# Reading a nanobody interface on a Maricaulis STAS/SEC14 protein

The starting design is a 124-residue nanobody that sits against a helical stretch and nearby strands of its target, a STAS/SEC14 domain-containing protein from Maricaulis.

Target (possibly a single domain): MPVILEAGSPASLLLVRFSGTLAPDGAAEDLARISEESAGYSALLADWREAEIALSTIEFMSLTDDWFRMPAARLKAAHIFHAERHKDQAMLFQTKGFLVGGQFRVFSEYGEARSWLDAWTGPRA

Starting nanobody: QVQLQESGGGLVQAGESLRLSCAASGGTSSIIAMGWFRQAPGKEREFVASIVWSDGGTYAMDFVKGRFTISRDNSKNTLYLQMNSLKPEDTAVYYCAALVGGDPGNLASAEIYWGQGTQVTVSS

Predicted starting complex, target first:
Amino acid sequence: MPVILEAGSPASLLLVRFSGTLAPDGAAEDLARISEESAGYSALLADWREAEIALSTIEFMSLTDDWFRMPAARLKAAHIFHAERHKDQAMLFQTKGFLVGGQFRVFSEYGEARSWLDAWTGPRA
Amino acid sequence: QVQLQESGGGLVQAGESLRLSCAASGGTSSIIAMGWFRQAPGKEREFVASIVWSDGGTYAMDFVKGRFTISRDNSKNTLYLQMNSLKPEDTAVYYCAALVGGDPGNLASAEIYWGQGTQVTVSS
Repeated sequence: MPVILEAGSPASLLLVRFSGTLAPDGAAEDLARISEESAGYSALLADWREAEIALSTIEFMSLTDDWFRMPAARLKAAHIFHAERHKDQAMLFQTKGFLVGGQFRVFSEYGEARSWLDAWTGPRA
Repeated sequence: QVQLQESGGGLVQAGESLRLSCAASGGTSSIIAMGWFRQAPGKEREFVASIVWSDGGTYAMDFVKGRFTISRDNSKNTLYLQMNSLKPEDTAVYYCAALVGGDPGNLASAEIYWGQGTQVTVSS
């Protein structure tokens, strides 16, 4: 699964872009790599819009549960899903995160996600 | 627009119980989930417990398991938090929150609504 990781602007922001197919084989490893790379960052922006999520509802629920147990899920995060193709996944991800008190929001547009992240100044501001 | 009103806070002795209520009004048919958060003086707001509105499935933090029970009354659109065996460390302002779905064609923009909070003070 192609996952592109880049330092953003500011450099404390990790940009994650998913492309290609997110399948049961390898999905957990992709998320673990993102969590490992997130060390040293204070915020995360994950863009899922180009991903084909080839996971069943149960598989996606399990992956989401695994994510929210990872250190990266403690970062302030914006997740961008395709409004139509990812409707169910976006709802499930947002609900799971709310239920565990996650520090994140789900969007369907980059500009909204970025504006929300830029408004966050962290605990010390 | 959903509005949330907490009640039931107060001053109690350690070991006693309190029951918090959160009445939801306005636009309540789009509520996906509700939960309780708390904020102690000088600390960040922390998650306590939540409930899925459609089926009543619950989640709670380990530090409150066995002591706090979250529940709901769908007919009154009211969320409850039964707090037993209270400790001084439970002293905080308790906030009700609701996750509310947006336009069906834009569910990724769901919003979180917050109540004004109710003070719980547990003396030793």

Numbering runs sequentially along each chain, without an antibody scheme. All structures and binding outcomes here are computed, not measured.

Binder A33, A97, L99 and I112 gather around target F98, while binder F47, S50 and V52 meet target L99. CDR3 also reaches target K87, M91, Q94 and F107. Each candidate carries one mutation and is compared with the parent, the best design so far.

## 1. Position 107

What does L to I at position 107 do in CDR3?

Prediction: The mutation is tolerated, with no real change in rank. Isoleucine keeps leucine's contacts with target K87 and M91 and adds A90. Rearranging the same hydrocarbon bulk apparently gains little, so the parent stays.

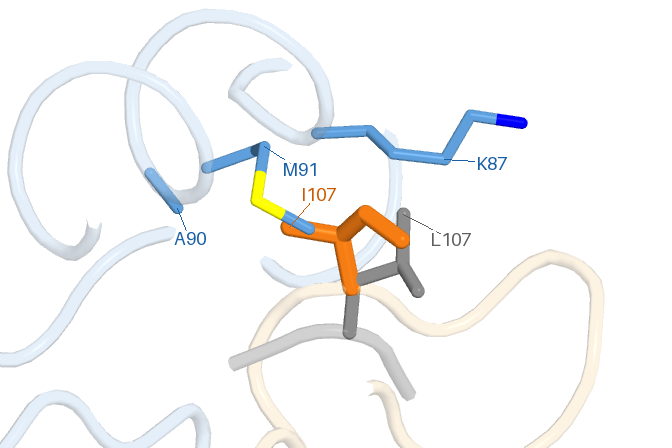
L to I at position 107 beside target K87, A90 and M91, with the old side chain gray, the new one orange and target residues blue. The close-ups each come from a single predicted structure, whose polar contacts are dashed; the text goes by what most predictions agree on, which may be fewer bonds.

## 2. Position 52

How does V to G at position 52 fare in CDR2?

Prediction: Computed binding goes down. Valine rests against target L99, whereas the glycine candidate has no reliable pose. Removing the side chain may cost that contact and loosen the loop.

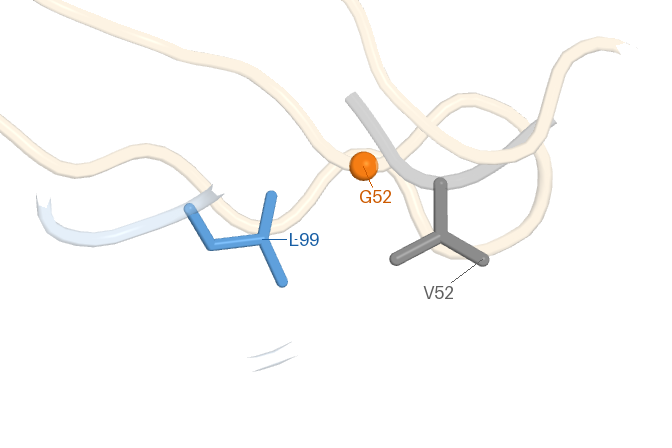
V to G at position 52, near target L99.

## 3. Position 99

What follows from L to I at position 99 of the binder?

Prediction: The candidate ranks lower. This CDR3 leucine lies against target Q94, T95 and F98. With isoleucine the binding mode becomes uncertain, perhaps because branching next to the backbone fits poorly against the helix.

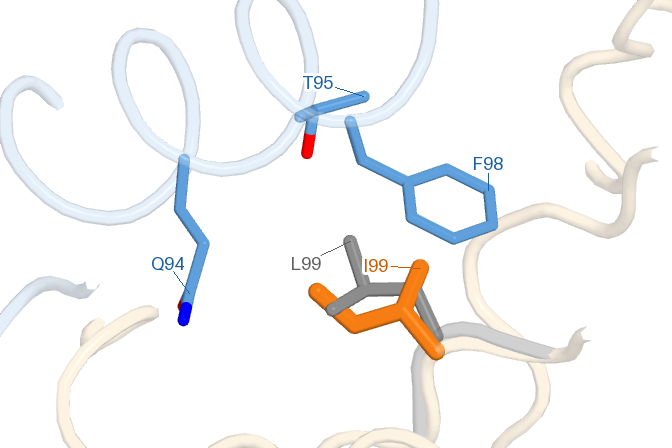
L to I at position 99, overlaid on the parent's pose, with target Q94, T95 and F98.

## 4. Position 35

And G to V at position 35, in CDR1?

Prediction: Predicted affinity falls. Glycine only grazes target F98, and the valine candidate cannot be placed with confidence. An added side chain may crowd the residues surrounding that ring.

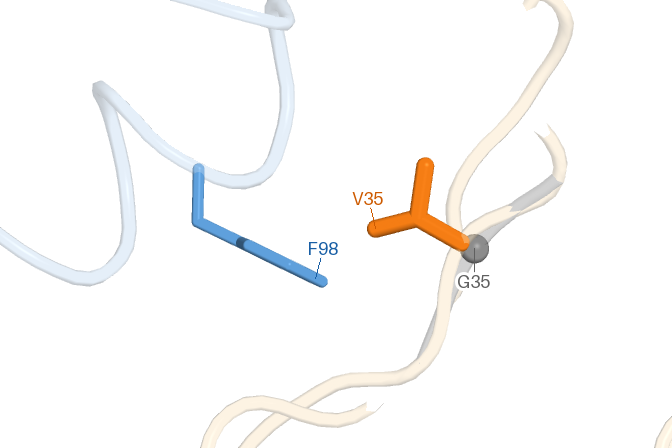
G to V at position 35, overlaid on the parent's pose, with target F98.

## 5. Position 50

What happens in CDR2 with S to V at position 50?

Prediction: This is predicted to be damaging. Serine touches target L99 and hydrogen-bonds to its backbone. Valine has no hydroxyl to make that bond, which could explain why no dependable pose emerges.

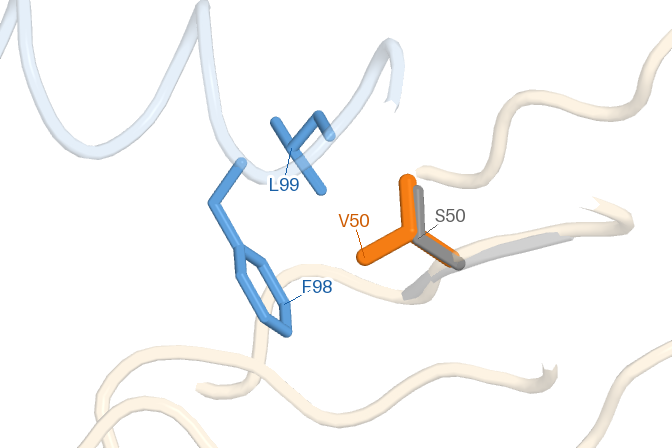
S to V at position 50, overlaid on the parent's pose, with target F98 and L99.

## 6. Position 34

Where does M to L at position 34 leave the design?

Prediction: It ranks lower. The CDR1 methionine only brushes target F98, so contacts hardly explain the leucine candidate's uncertain pose. This position usually faces the nanobody's core, and the effect may be internal.

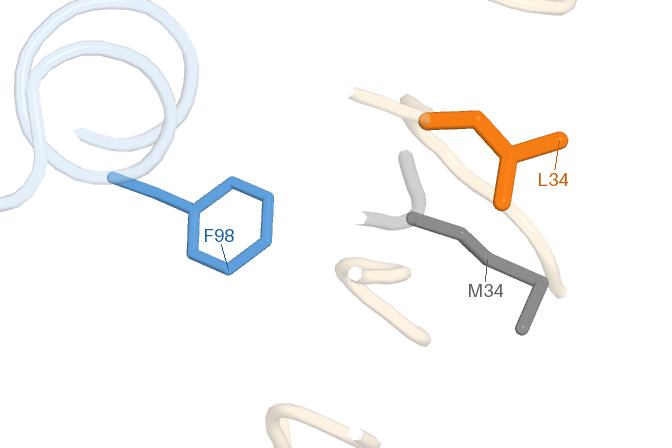
M to L at position 34, near target F98.

## 7. Position 52

What is the effect of V to D at position 52?

Prediction: Computed binding goes up. Aspartate leans on target L99 as valine does, while binder L107 trades target K87 for V106. No new polar bond to the target accounts for the gain, though a short polar side chain may suit the CDR2 loop. This candidate becomes the parent.

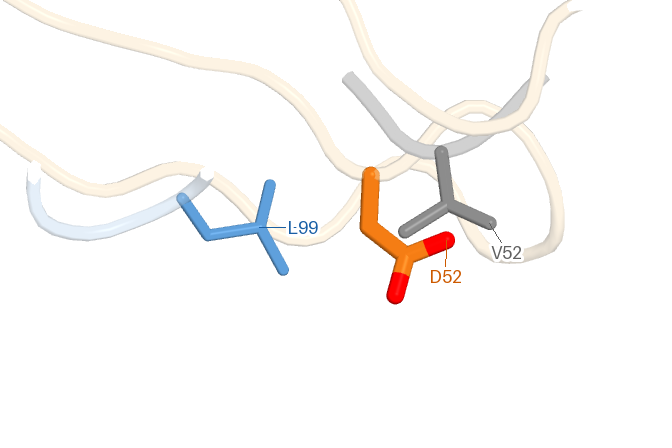
V to D at position 52, beside target L99.

## 8. Position 50

How does the interface take S to N at position 50?

Prediction: Predicted affinity falls sharply. Serine's bond to the target L99 backbone gives way to an unresolved pose. Asparagine can hydrogen-bond but, like valine, is larger than serine, suggesting that space matters here.

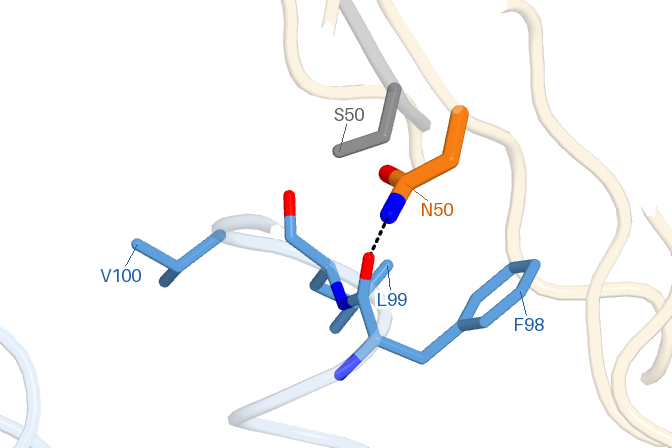
S to N at position 50, with target F98, L99 and V100.

## 9. Position 107

What comes of L to F at position 107?

Prediction: The candidate ranks far higher. In the current parent, leucine meets target F81, A90, V106 and S108. Phenylalanine keeps these, adds target H82, A83, K87, M91 and F107, and hydrogen-bonds through its backbone to target Q94. The broad ring probably fills the space between helix and strands better than leucine or isoleucine. The new parent carries D52 and F107.

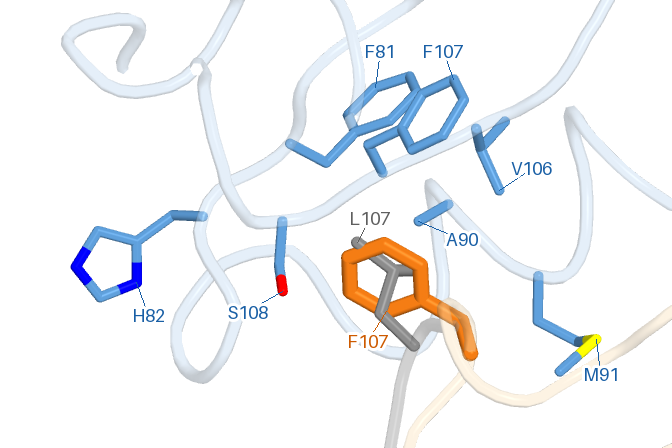
L to F at position 107, among target F81, H82, A90, M91, V106, F107 and S108.

## 10. Position 35

What about G to L at position 35?

Prediction: Computed binding goes down steeply. Glycine sits at the fringe of target F98, and leucine, like valine, yields no trustworthy pose. Both results suggest there is little room for a side chain.

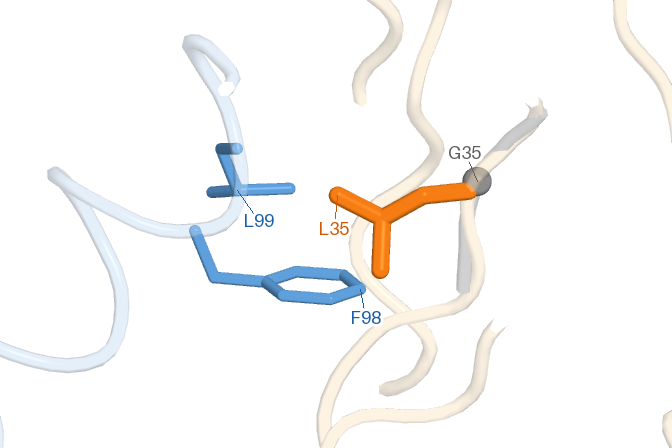
G to L at position 35, overlaid on the parent's pose, with target F98 and L99.

## 11. Position 59

How does Y to V at position 59 play out in CDR2?

Prediction: Predicted affinity falls. In this parent, tyrosine hydrogen-bonds to target K96 and lies against target L99. Valine loses the bond and scarcely reaches that leucine, while binder L99 loses target T95. The shorter side chain seems unable to span the gap.

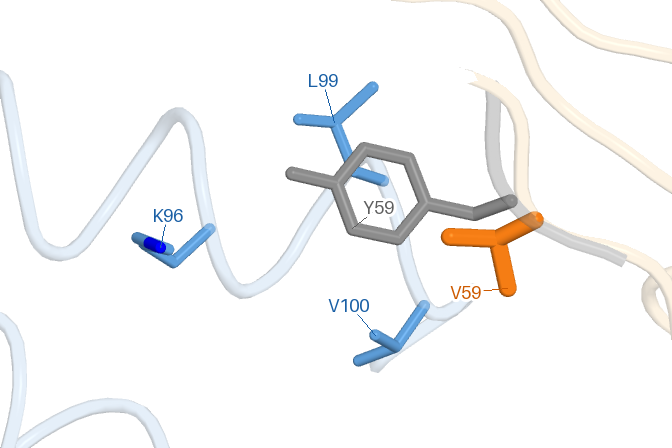
Y to V at position 59, with target K96, L99 and V100.

## 12. Position 112

What does I to V at position 112 mean for CDR3?

Prediction: The mutation is predicted to be advantageous. Both residues press against target F98, so the contacts leave the gain unexplained. One fewer carbon may ease the fit. V112 joins D52 and F107 in the parent.

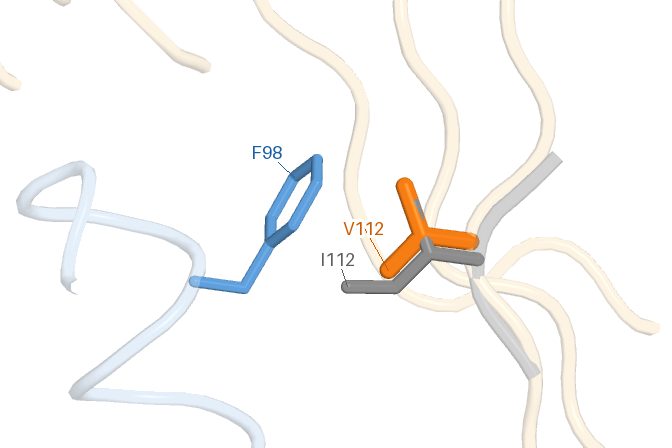
I to V at position 112, beside target F98.

## 13. Position 59

How does the design respond to Y to P at position 59?

Prediction: It ranks much lower. Tyrosine contacts target L99, but proline holds no lasting contact. The pose shifts, binder I32 leaves target T95, and the salt bridge from binder E111 to target R105 disappears. Like valine, proline lacks tyrosine's reach, and it may also distort the backbone.

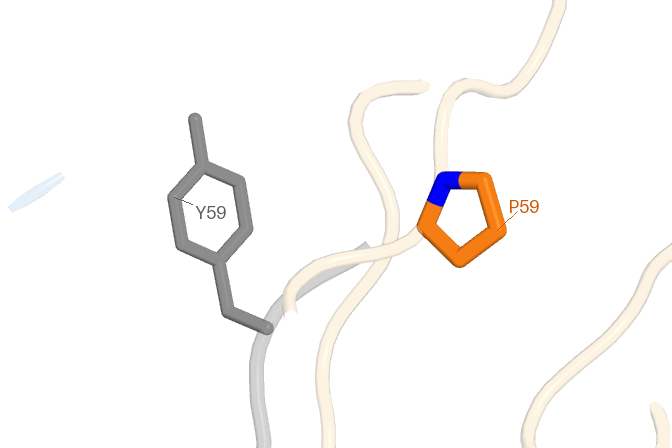
Y to P at position 59, with the parent overlaid on the new pose and no target residue close enough to draw.

## 14. Position 110

What results from A to Y at position 110 in CDR3?

Prediction: Computed binding drops substantially. Alanine lightly touches target Q94 and R105. Tyrosine settles against target M91 and Q94, but binder A108 loses target F107. The ring may win its contacts by displacing the neighboring loop segment.

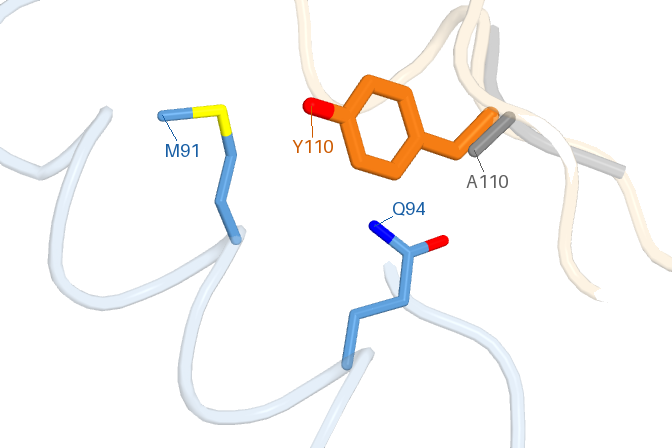
A to Y at position 110, with target M91 and Q94.

## 15. Position 52

What does D to I at position 52 bring?

Prediction: This is predicted to be severely damaging. Both side chains touch target L99, so contacts do not explain the difference. Aspartate outranks valine and isoleucine, and glycine trails valine, which suggests a preference for a compact polar side chain.

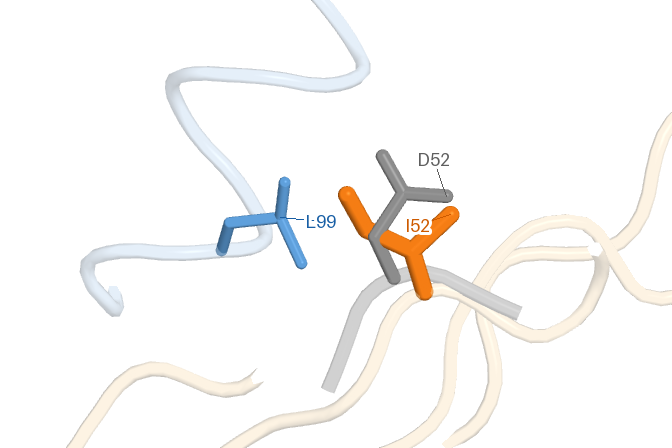
D to I at position 52, beside target L99.

## What the predictions favor

The best design is candidate 12, combining V to D at position 52, L to F at position 107 and I to V at position 112. It ranks far above the start, with a confidently modelled interface.

Final nanobody: QVQLQESGGGLVQAGESLRLSCAASGGTSSIIAMGWFRQAPGKEREFVASIDWSDGGTYAMDFVKGRFTISRDNSKNTLYLQMNSLKPEDTAVYYCAALVGGDPGNFASAEVYWGQGTQVTVSS

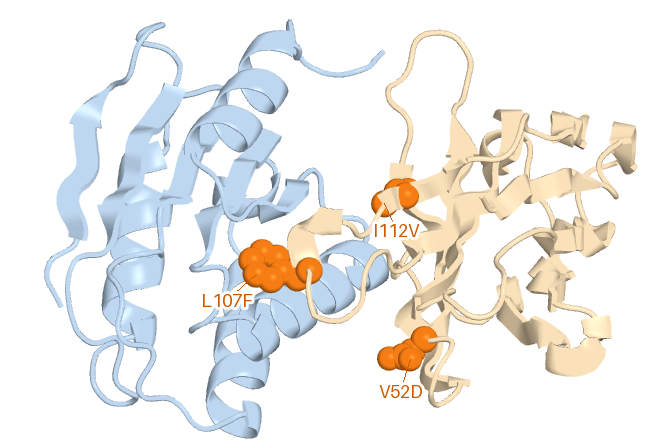
The final complex, with the target pale blue, the binder pale orange and the side chains changed from the start as orange spheres.

The predictions favor close hydrophobic packing around target F98, supplied by binder A33, A97, L99 and V112. Around target L99, they favor serine at binder position 50 for its hydrogen bond, aspartate at 52 and tyrosine at 59. Framework F37 and F47, never varied, cover target L99 through G101 between them, and binder E111 pairs with target R105.

The largest predicted gain comes from an aromatic ring at binder position 107, near target F81, A90 and V106. Elsewhere in the binder, the predictions argue against added bulk at 35, 50 and 110, glycine or branched hydrocarbons at 52, and valine or proline at 59. Even the conservative swaps of leucine at 34 and isoleucine at 99 are best avoided.